Substitutions in a minibinder against ribosomal protein uL22

The target is large ribosomal subunit protein uL22 from a Planctomycetota bacterium.

Target sequence: MEFRAIHRYAHISASKARPAADLIRGQDANSALLLLRGHPSRGAAFFRKVLESAIANAGQNEAVDVNTLRVADARVDGGPLVHGRQRFRSGTMGRAMPIRRRTAHLAVVLAEGGAPEPGKEKGK

Starting binder sequence: SYDGELEFMREQLQVVREYIETLPFSEEQKKKLFEVLDRLKEAYEEDVEAEKEQGILSEEEDEAYQKRIQELQQEYMQLMAKFQEENKNQ

Structure prediction before any mutation:
Amino acid sequence: MEFRAIHRYAHISASKARPAADLIRGQDANSALLLLRGHPSRGAAFFRKVLESAIANAGQNEAVDVNTLRVADARVDGGPLVHGRQRFRSGTMGRAMPIRRRTAHLAVVLAEGGAPEPGKEKGK
Amino acid sequence: SYDGELEFMREQLQVVREYIETLPFSEEQKKKLFEVLDRLKEAYEEDVEAEKEQGILSEEEDEAYQKRIQELQQEYMQLMAKFQEENKNQ
């Protein structure tokens, strides 16, 4: 059995989110939570929320012991550009030039303990 | 929103502080980590406040804020790794 959560259109670039995904992929869910809780970054904040949601989704099933869950996959997909903070570009003589910000879609897949770790290959 | 982004990051820094309190580190080790987290909080607050008040940051200003945040994150991770190594022999 697998349990999922997705945060679409997160206001973070894929490159900034990917280290947090890599940190938790393959870890048991409780260890993954601790790793994210100890990391002072925006990527860790986003993935902590997604992981907590995936655990909560699994916990709705009374037959599931959430303490046996593993992070079978953690994915970061690029999302659309959105308007971000306005910034002056170098050499623009001080005019405001809106810089579009990247977004990302962040996904966590949890599987029950004792399952192989096939998510590493599926996530790639 | 600017206020939502700041609150989001404040929540994460509080989560990190609570995590540090559970670690088998000395009070001096925890204090050093908390000092870096306080500087990180301040750096995020300065970044958000500057954009909120000005409405526009130059590319140089934004890069300076992001560089400061990255440096503090690196300092935190280096201290965490150092203290974890120091405590393995206990």
């Amino acid at each position: 059995m697998e349990f999922r959560a997705i945060h679409r259109y997160a206001h973070i670039s894929a490159s900034k989110a990917r280290p947090a995904a890599d940190l938790i992929r393959g870890q048991d869910a409780n260890s993954a939570l601790l790793l994210l809780r100890g990391h002072p970054s925006r990527g860790a904040a986003f993935f902590r929320k997604v992981l907590e949601s995936a655990i909560a989704n699994a916990g709705q099933n009374e037959a599931v012991d959430v303490n046996t869950l593993r992070v079978a996959d953690a994915r970061v997909d690029g999302g659309p550009l959105v308007h971000g903070r306005q910034r002056f570009r170098s050499g623009t003589m001080g005019r405001a030039m809106p810089i579009r910000r990247r977004t990302a879609h962040l996904a966590v897949v949890l599987a029950e303990g004792g399952a192989p770790e096939p998510g590493k290959e599926k996530g790639k | 929103s600017y206020d939502g982004e700041l609150e989001f990051m404040r929540e994460q820094l509080q989560v990190v502080r609570e995590y540090i309190e559970t670690l088998p580190f000395s009070e001096e080790q925890k204090k050093k980590l908390f000092e870096v987290l306080d500087r990180l909080k301040e750096a995020y607050e300065e970044d958000v406040e500057a954009e909120k008040e000005q409405g526009i940051l130059s590319e140089e200003e934004d890069e300076a804020y992001q560089k400061r945040i990255q440096e503090l994150q690196q300092e935190y991770m280096q201290l965490m790794a150092k203290f974890q190594e120091e405590n393995k022999n206990q």

All structures and outcomes here are computed predictions, and none has been tested by experiment.

1. V15W and Y19Q, both in the binder's first helix, rank far worse than the starting design. Originally, Val15 rests against the target's Arg37 and Arg48, and Tyr19 covers its Leu34, Arg37 and Gly38. The variant cannot be placed reliably on the target, and the effects of the two substitutions cannot be separated. The starting sequence remains the working design.

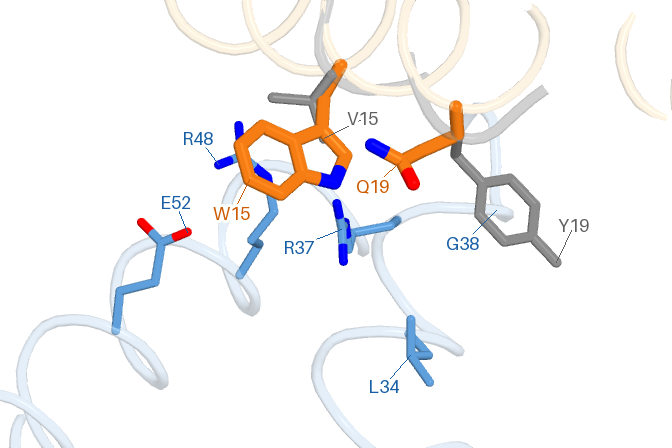
V15W and Y19Q near target Leu34, Arg37, Gly38 and Arg48, with old side chains gray, new ones orange and target residues blue. Only one of the repeated predictions is pictured each time, with dashes for its possible hydrogen bonds; the discussion ignores those that don't recur across predictions.

2. V15K is predicted to weaken binding. Where valine lay against target Arg37 and Arg48, lysine brings a positive charge close to Arg48, which probably repels it. New contacts form elsewhere, but binder Glu11 loses its salt bridge to target Lys49, and binder Gln12 its hydrogen bond to Arg48.

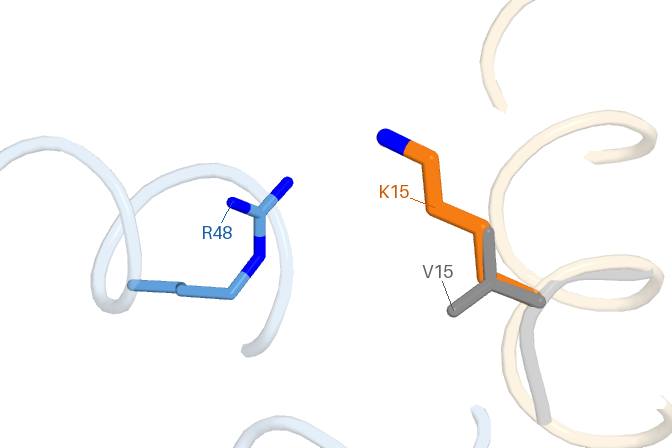
V15K beside target Arg48, with the old binder superimposed on the new pose.

3. Q12M, in the first helix, leaves predicted binding about unchanged and is not kept. Glutamine hydrogen-bonds to target Arg48 and the backbone of Leu36 and His39, and touches Ala45. Methionine instead fits against target Pro40, Ser41 and Ala45. This nonpolar contact, along with a new salt bridge from binder Glu51 to target Arg101, may offset the lost bonds.

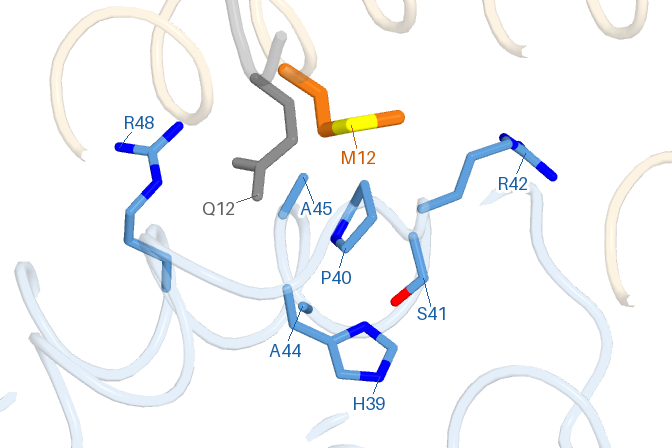
Q12M among target His39, Pro40, Ser41, Ala45 and Arg48.

4. Y19L ranks worse. Leucine only grazes target Arg37 and Gly38 and misses Leu34, suggesting that it cannot span the surface the tyrosine ring covers. The hydrogen bond from binder Tyr76 to the Gly38 backbone also disappears.

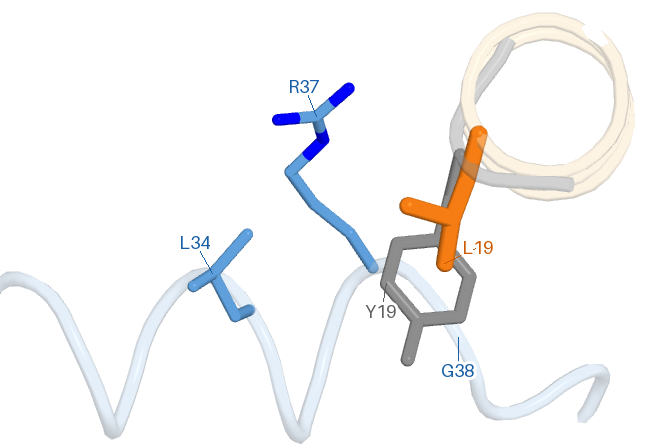
Y19L beside target Leu34, Arg37 and Gly38.

5. V16A, in the first helix, is predicted to be harmless. Valine sits on target Gly38 and Pro40, whereas alanine just brushes Arg37, so the valine's contacts seem to contribute little. The working design keeps Val16.

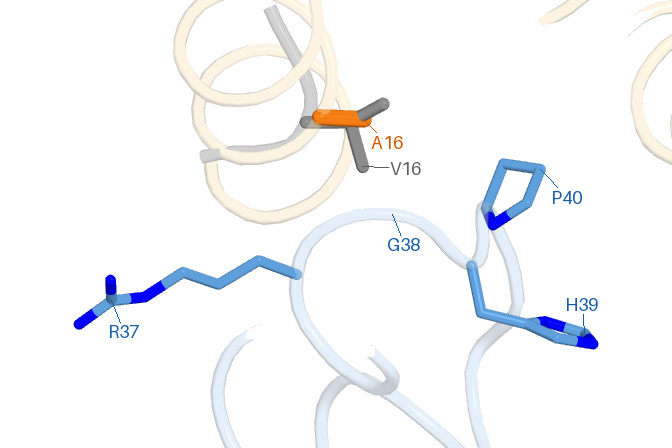
V16A near target Arg37, Gly38, His39 and Pro40.

6. L37H, in the second helix, is predicted to diminish binding. Leucine touches target Pro40, but histidine finds no stable partner, and binder Leu13 also loses contact with the proline. A polar ring may disturb the nonpolar cluster that receives Pro40.

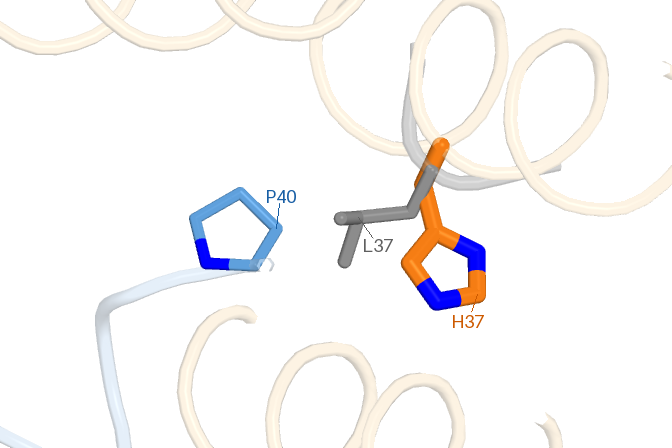
L37H near target Pro40.

7. With V15D, predicted binding is reduced. Aspartate trades valine's packing against target Arg37 and Arg48 for a salt bridge to Arg48. Meanwhile, binder Glu11, Gln12 and Tyr19 lose their respective contacts with target Lys49, Arg48 and Leu34. A complementary charge apparently does not repay what it displaces.

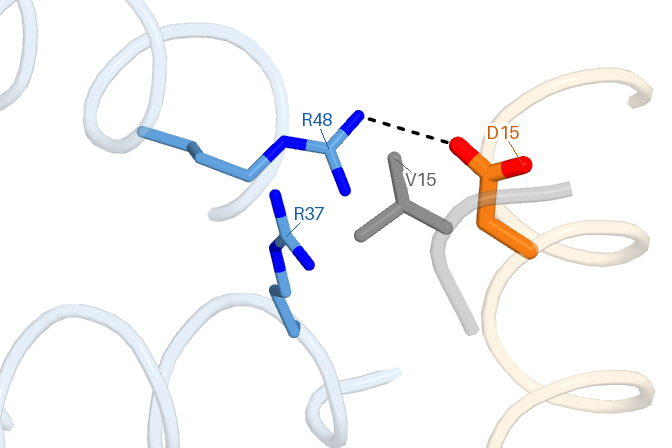
V15D beside target Arg37 and Arg48.

8. Q12E with D47L ranks far worse. Glutamate still touches target Ala45 and pairs with Arg48, but it cannot donate the hydrogen bonds that glutamine makes to the target backbone at Leu36 and His39. Binder position 47, in the second helix, has no stable target contact before or after, which makes Q12E the likelier cause, though this design does not isolate it.

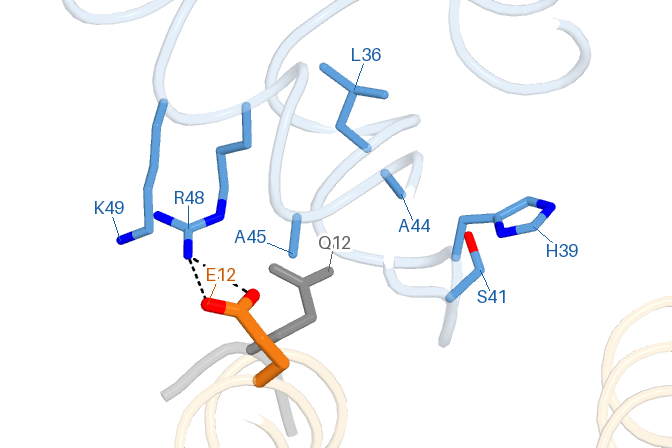
Q12E among target Leu36, His39, Ala45 and Arg48.

9. Y19R is predicted to weaken binding greatly. Arginine only skims target Leu34 and Gly38, binder Val15 leaves target Arg48, and binder Tyr76 loses its bond to Gly38. A flexible, charged chain seems a poor replacement for a flat ring, particularly next to the target's Arg37.

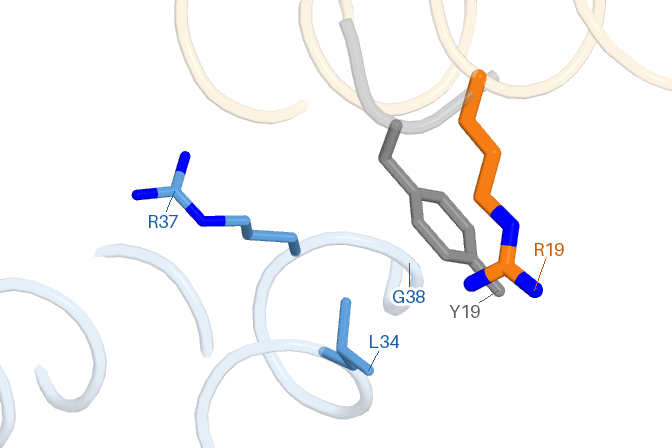
Y19R beside target Leu34, Arg37 and Gly38.

10. Y19K is predicted to be very harmful. No reliable binding pose emerges, so the lysine's contacts are unknown. As with arginine, the likely cost is losing the ring over target Leu34, Arg37 and Gly38 while adding positive charge to a basic surface.

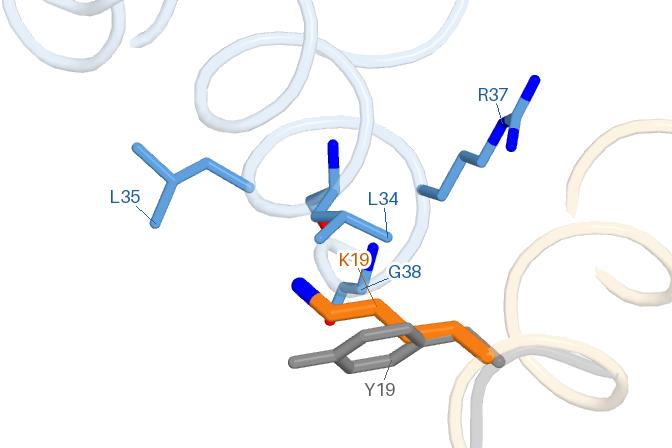
Y19K superimposed on the earlier pose, near target Leu34, Leu35, Arg37 and Gly38.

11. V15H ranks worse. Histidine makes only glancing contact with target Arg37 and Arg48. Together with the lysine and aspartate results, this suggests that a compact nonpolar group fits best here, perhaps against the arginines' hydrocarbon stems.

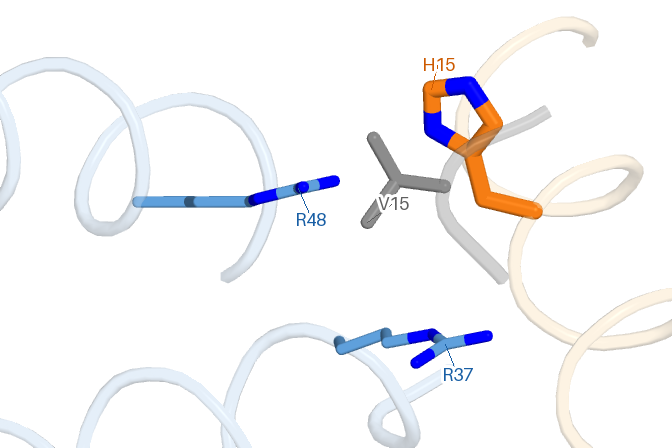
V15H beside target Arg37 and Arg48.

12. Combining V16D with Y76L sharply reduces predicted binding. Both original residues contact target Gly38 and Pro40, Tyr76 from the third helix, and the variant has no dependable pose. Aspartate may bury a charge, and leucine lacks the hydroxyl for bonding to the Gly38 backbone. Either or both could be responsible.

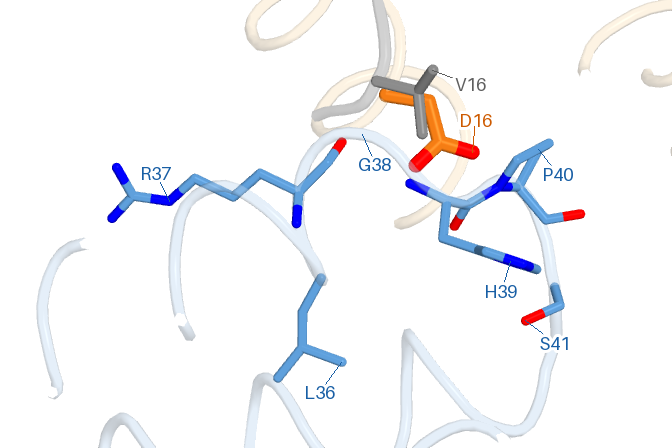
V16D superimposed on the earlier pose, alongside target Leu36 through Ser41.

13. Y19V with D62E is predicted to diminish binding. Valine retains contact with target Arg37 but falls short of Leu34 and Gly38. In the binder's third helix, Glu62 gains a salt bridge to target Arg87 where aspartate had no stable partner, which apparently does not compensate for the missing ring.

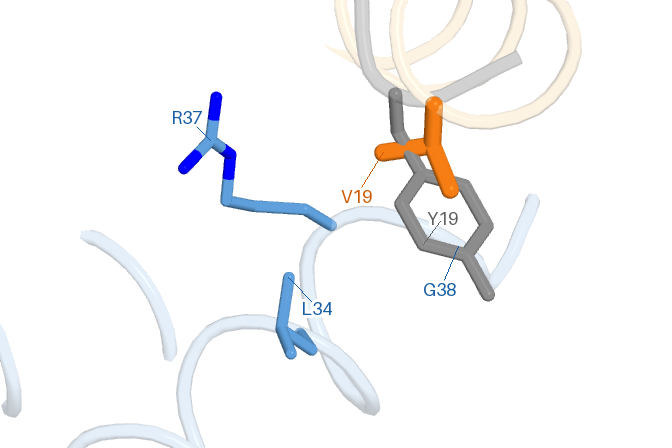
Y19V beside target Leu34, Arg37 and Gly38.

14. F8M with V15D ranks worse. In the first helix, methionine preserves phenylalanine's contacts with target Ala45, Phe46 and Lys49. Asp15 again pairs with target Arg48, while binder Glu11 and Tyr19 lose target Lys49 and Leu34. V15D alone behaves similarly, so it may account for the result.

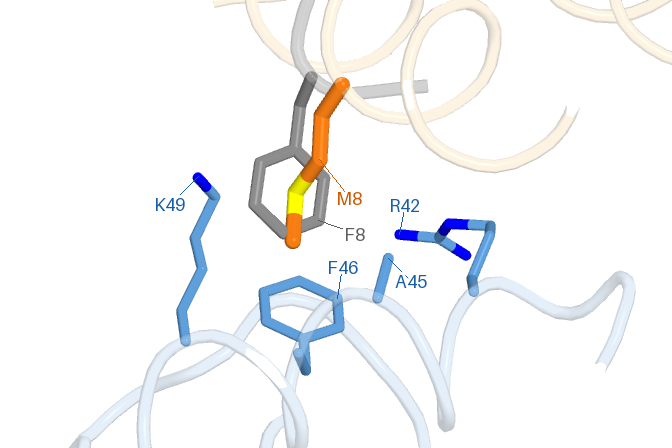
F8M among target Arg42, Ala45, Phe46 and Lys49.

15. V15W with Y19S is predicted to be very harmful. As in design 1, the binder finds no convincing position. Tryptophan may crowd target Arg37 and Arg48, and serine is probably too small to cover the tyrosine's patch, but neither is tested alone.

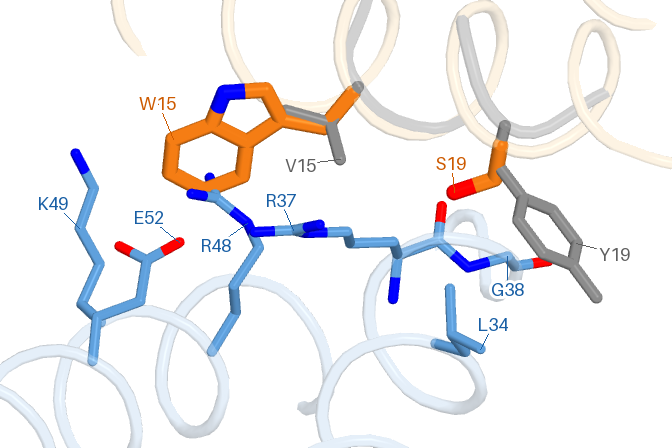
V15W and Y19S superimposed on the earlier pose, near target Leu34, Arg37, Gly38 and Arg48.

16. Q66D, in the third helix, is predicted to boost binding. Glutamine has no lasting target contact, whereas aspartate forms a salt bridge with target Lys16, and the binder shifts its position. The gain plausibly comes from adding a charge pair at a site with no packing to sacrifice. Q66D enters the working design.

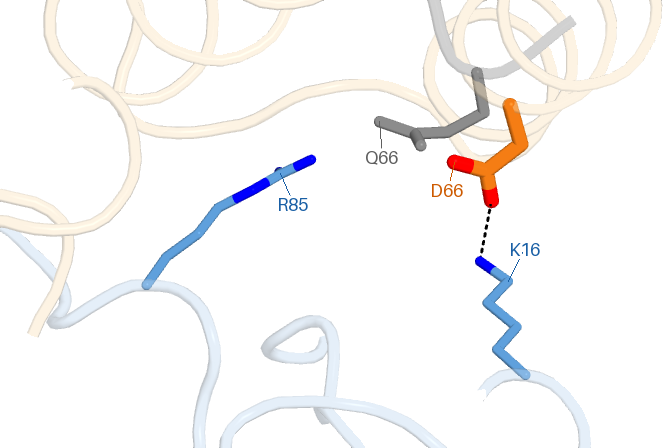
Q66D near target Lys16 and Arg85.

17. Q12E ranks far worse than the new working design. Despite a salt bridge to target Arg48, the bonds to the target backbone at Leu36 and His39 vanish. Binder Val15 also loses target Arg37 and Arg48, and binder Glu11 loses target Lys49. Since methionine is tolerated without those backbone bonds, the trouble is probably a negative charge facing carbonyl oxygens.

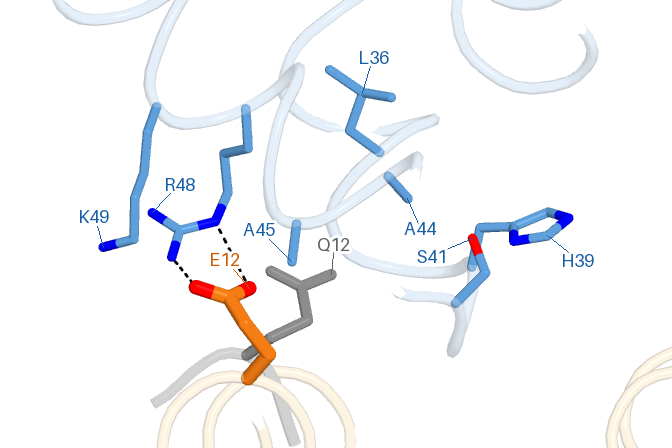
Q12E beside target Leu36, His39, Ala45 and Arg48.

18. Y2N with Q12F is predicted to weaken binding. At the start of the first helix, asparagine keeps tyrosine's hydrogen bond to target Arg101 but not its packing. Phe12 replaces glutamine's hydrogen bonds with contacts to target Pro40, Ala44, Ala45 and Arg48. The binder moves, perhaps to accommodate the ring: its Tyr44 engages target Pro40 through Arg42, while its Val16 and Tyr76 lose target Gly38. Neither substitution is isolated.

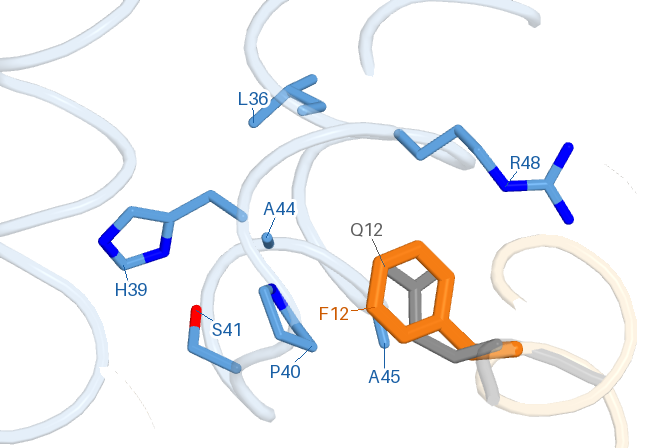
Q12F among target Pro40, Ala44, Ala45 and Arg48.

19. With Q12H and L57R, predicted binding is improved, and both are kept. Histidine retains hydrogen bonds to target Arg48 and the His39 backbone, gives up Leu36, and lies against Ala44 as well as Ala45. Binder Glu11 switches its salt bridge from target Lys49 to Arg48. In a binder loop, Leu57 only brushed target Ile99, and Arg57 has no stable contact. Histidine's mix of hydrogen bonding and packing is a plausible explanation, but the gain belongs to the pair.

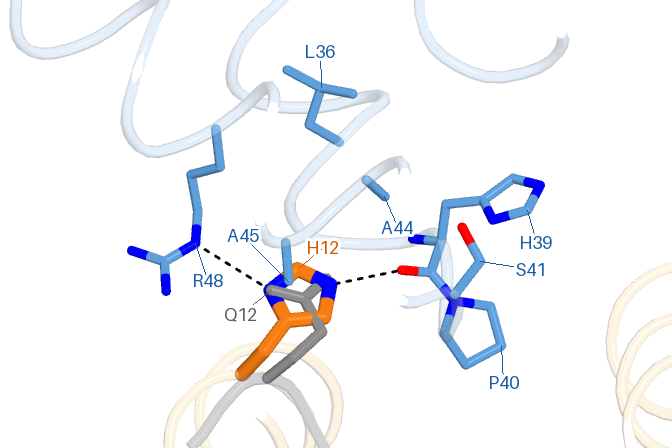
Q12H among target His39, Ala44, Ala45 and Arg48.

The best design carries Q12H, L57R and Q66D, and ranks far better than the start.

Final binder sequence: SYDGELEFMREHLQVVREYIETLPFSEEQKKKLFEVLDRLKEAYEEDVEAEKEQGIRSEEEDEAYDKRIQELQQEYMQLMAKFQEENKNQ

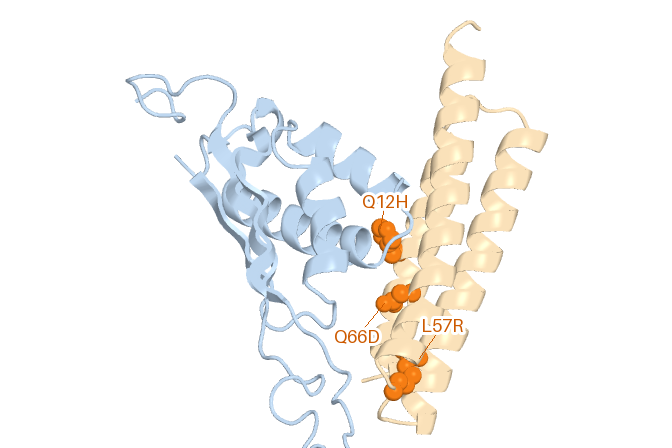
The final complex, with the target pale blue, the binder pale orange and side chains that differ from the start as orange spheres.

The predictions favor a binder that covers the target from Leu34 to Lys49 with close packing and backbone hydrogen bonds. On the binder, position 19 does best with tyrosine's broad ring, position 15 with compact, nonpolar valine, and position 12 with a neutral hydrogen-bond donor such as glutamine or histidine, although methionine is tolerated. Binder Leu13, Val16, Leu40, Gln73 and Tyr76 surround target Pro40; Val16 can shrink to alanine, while nearby position 37 prefers leucine to histidine. An aspartate at binder position 66, facing target Lys16, is predicted to help.

The predictions disfavor smaller or positively charged residues at binder position 19, charged or polar ones at 15, and glutamate at 12. On this basic surface, a new salt bridge appears worthwhile only where it leaves existing packing and hydrogen bonds in place.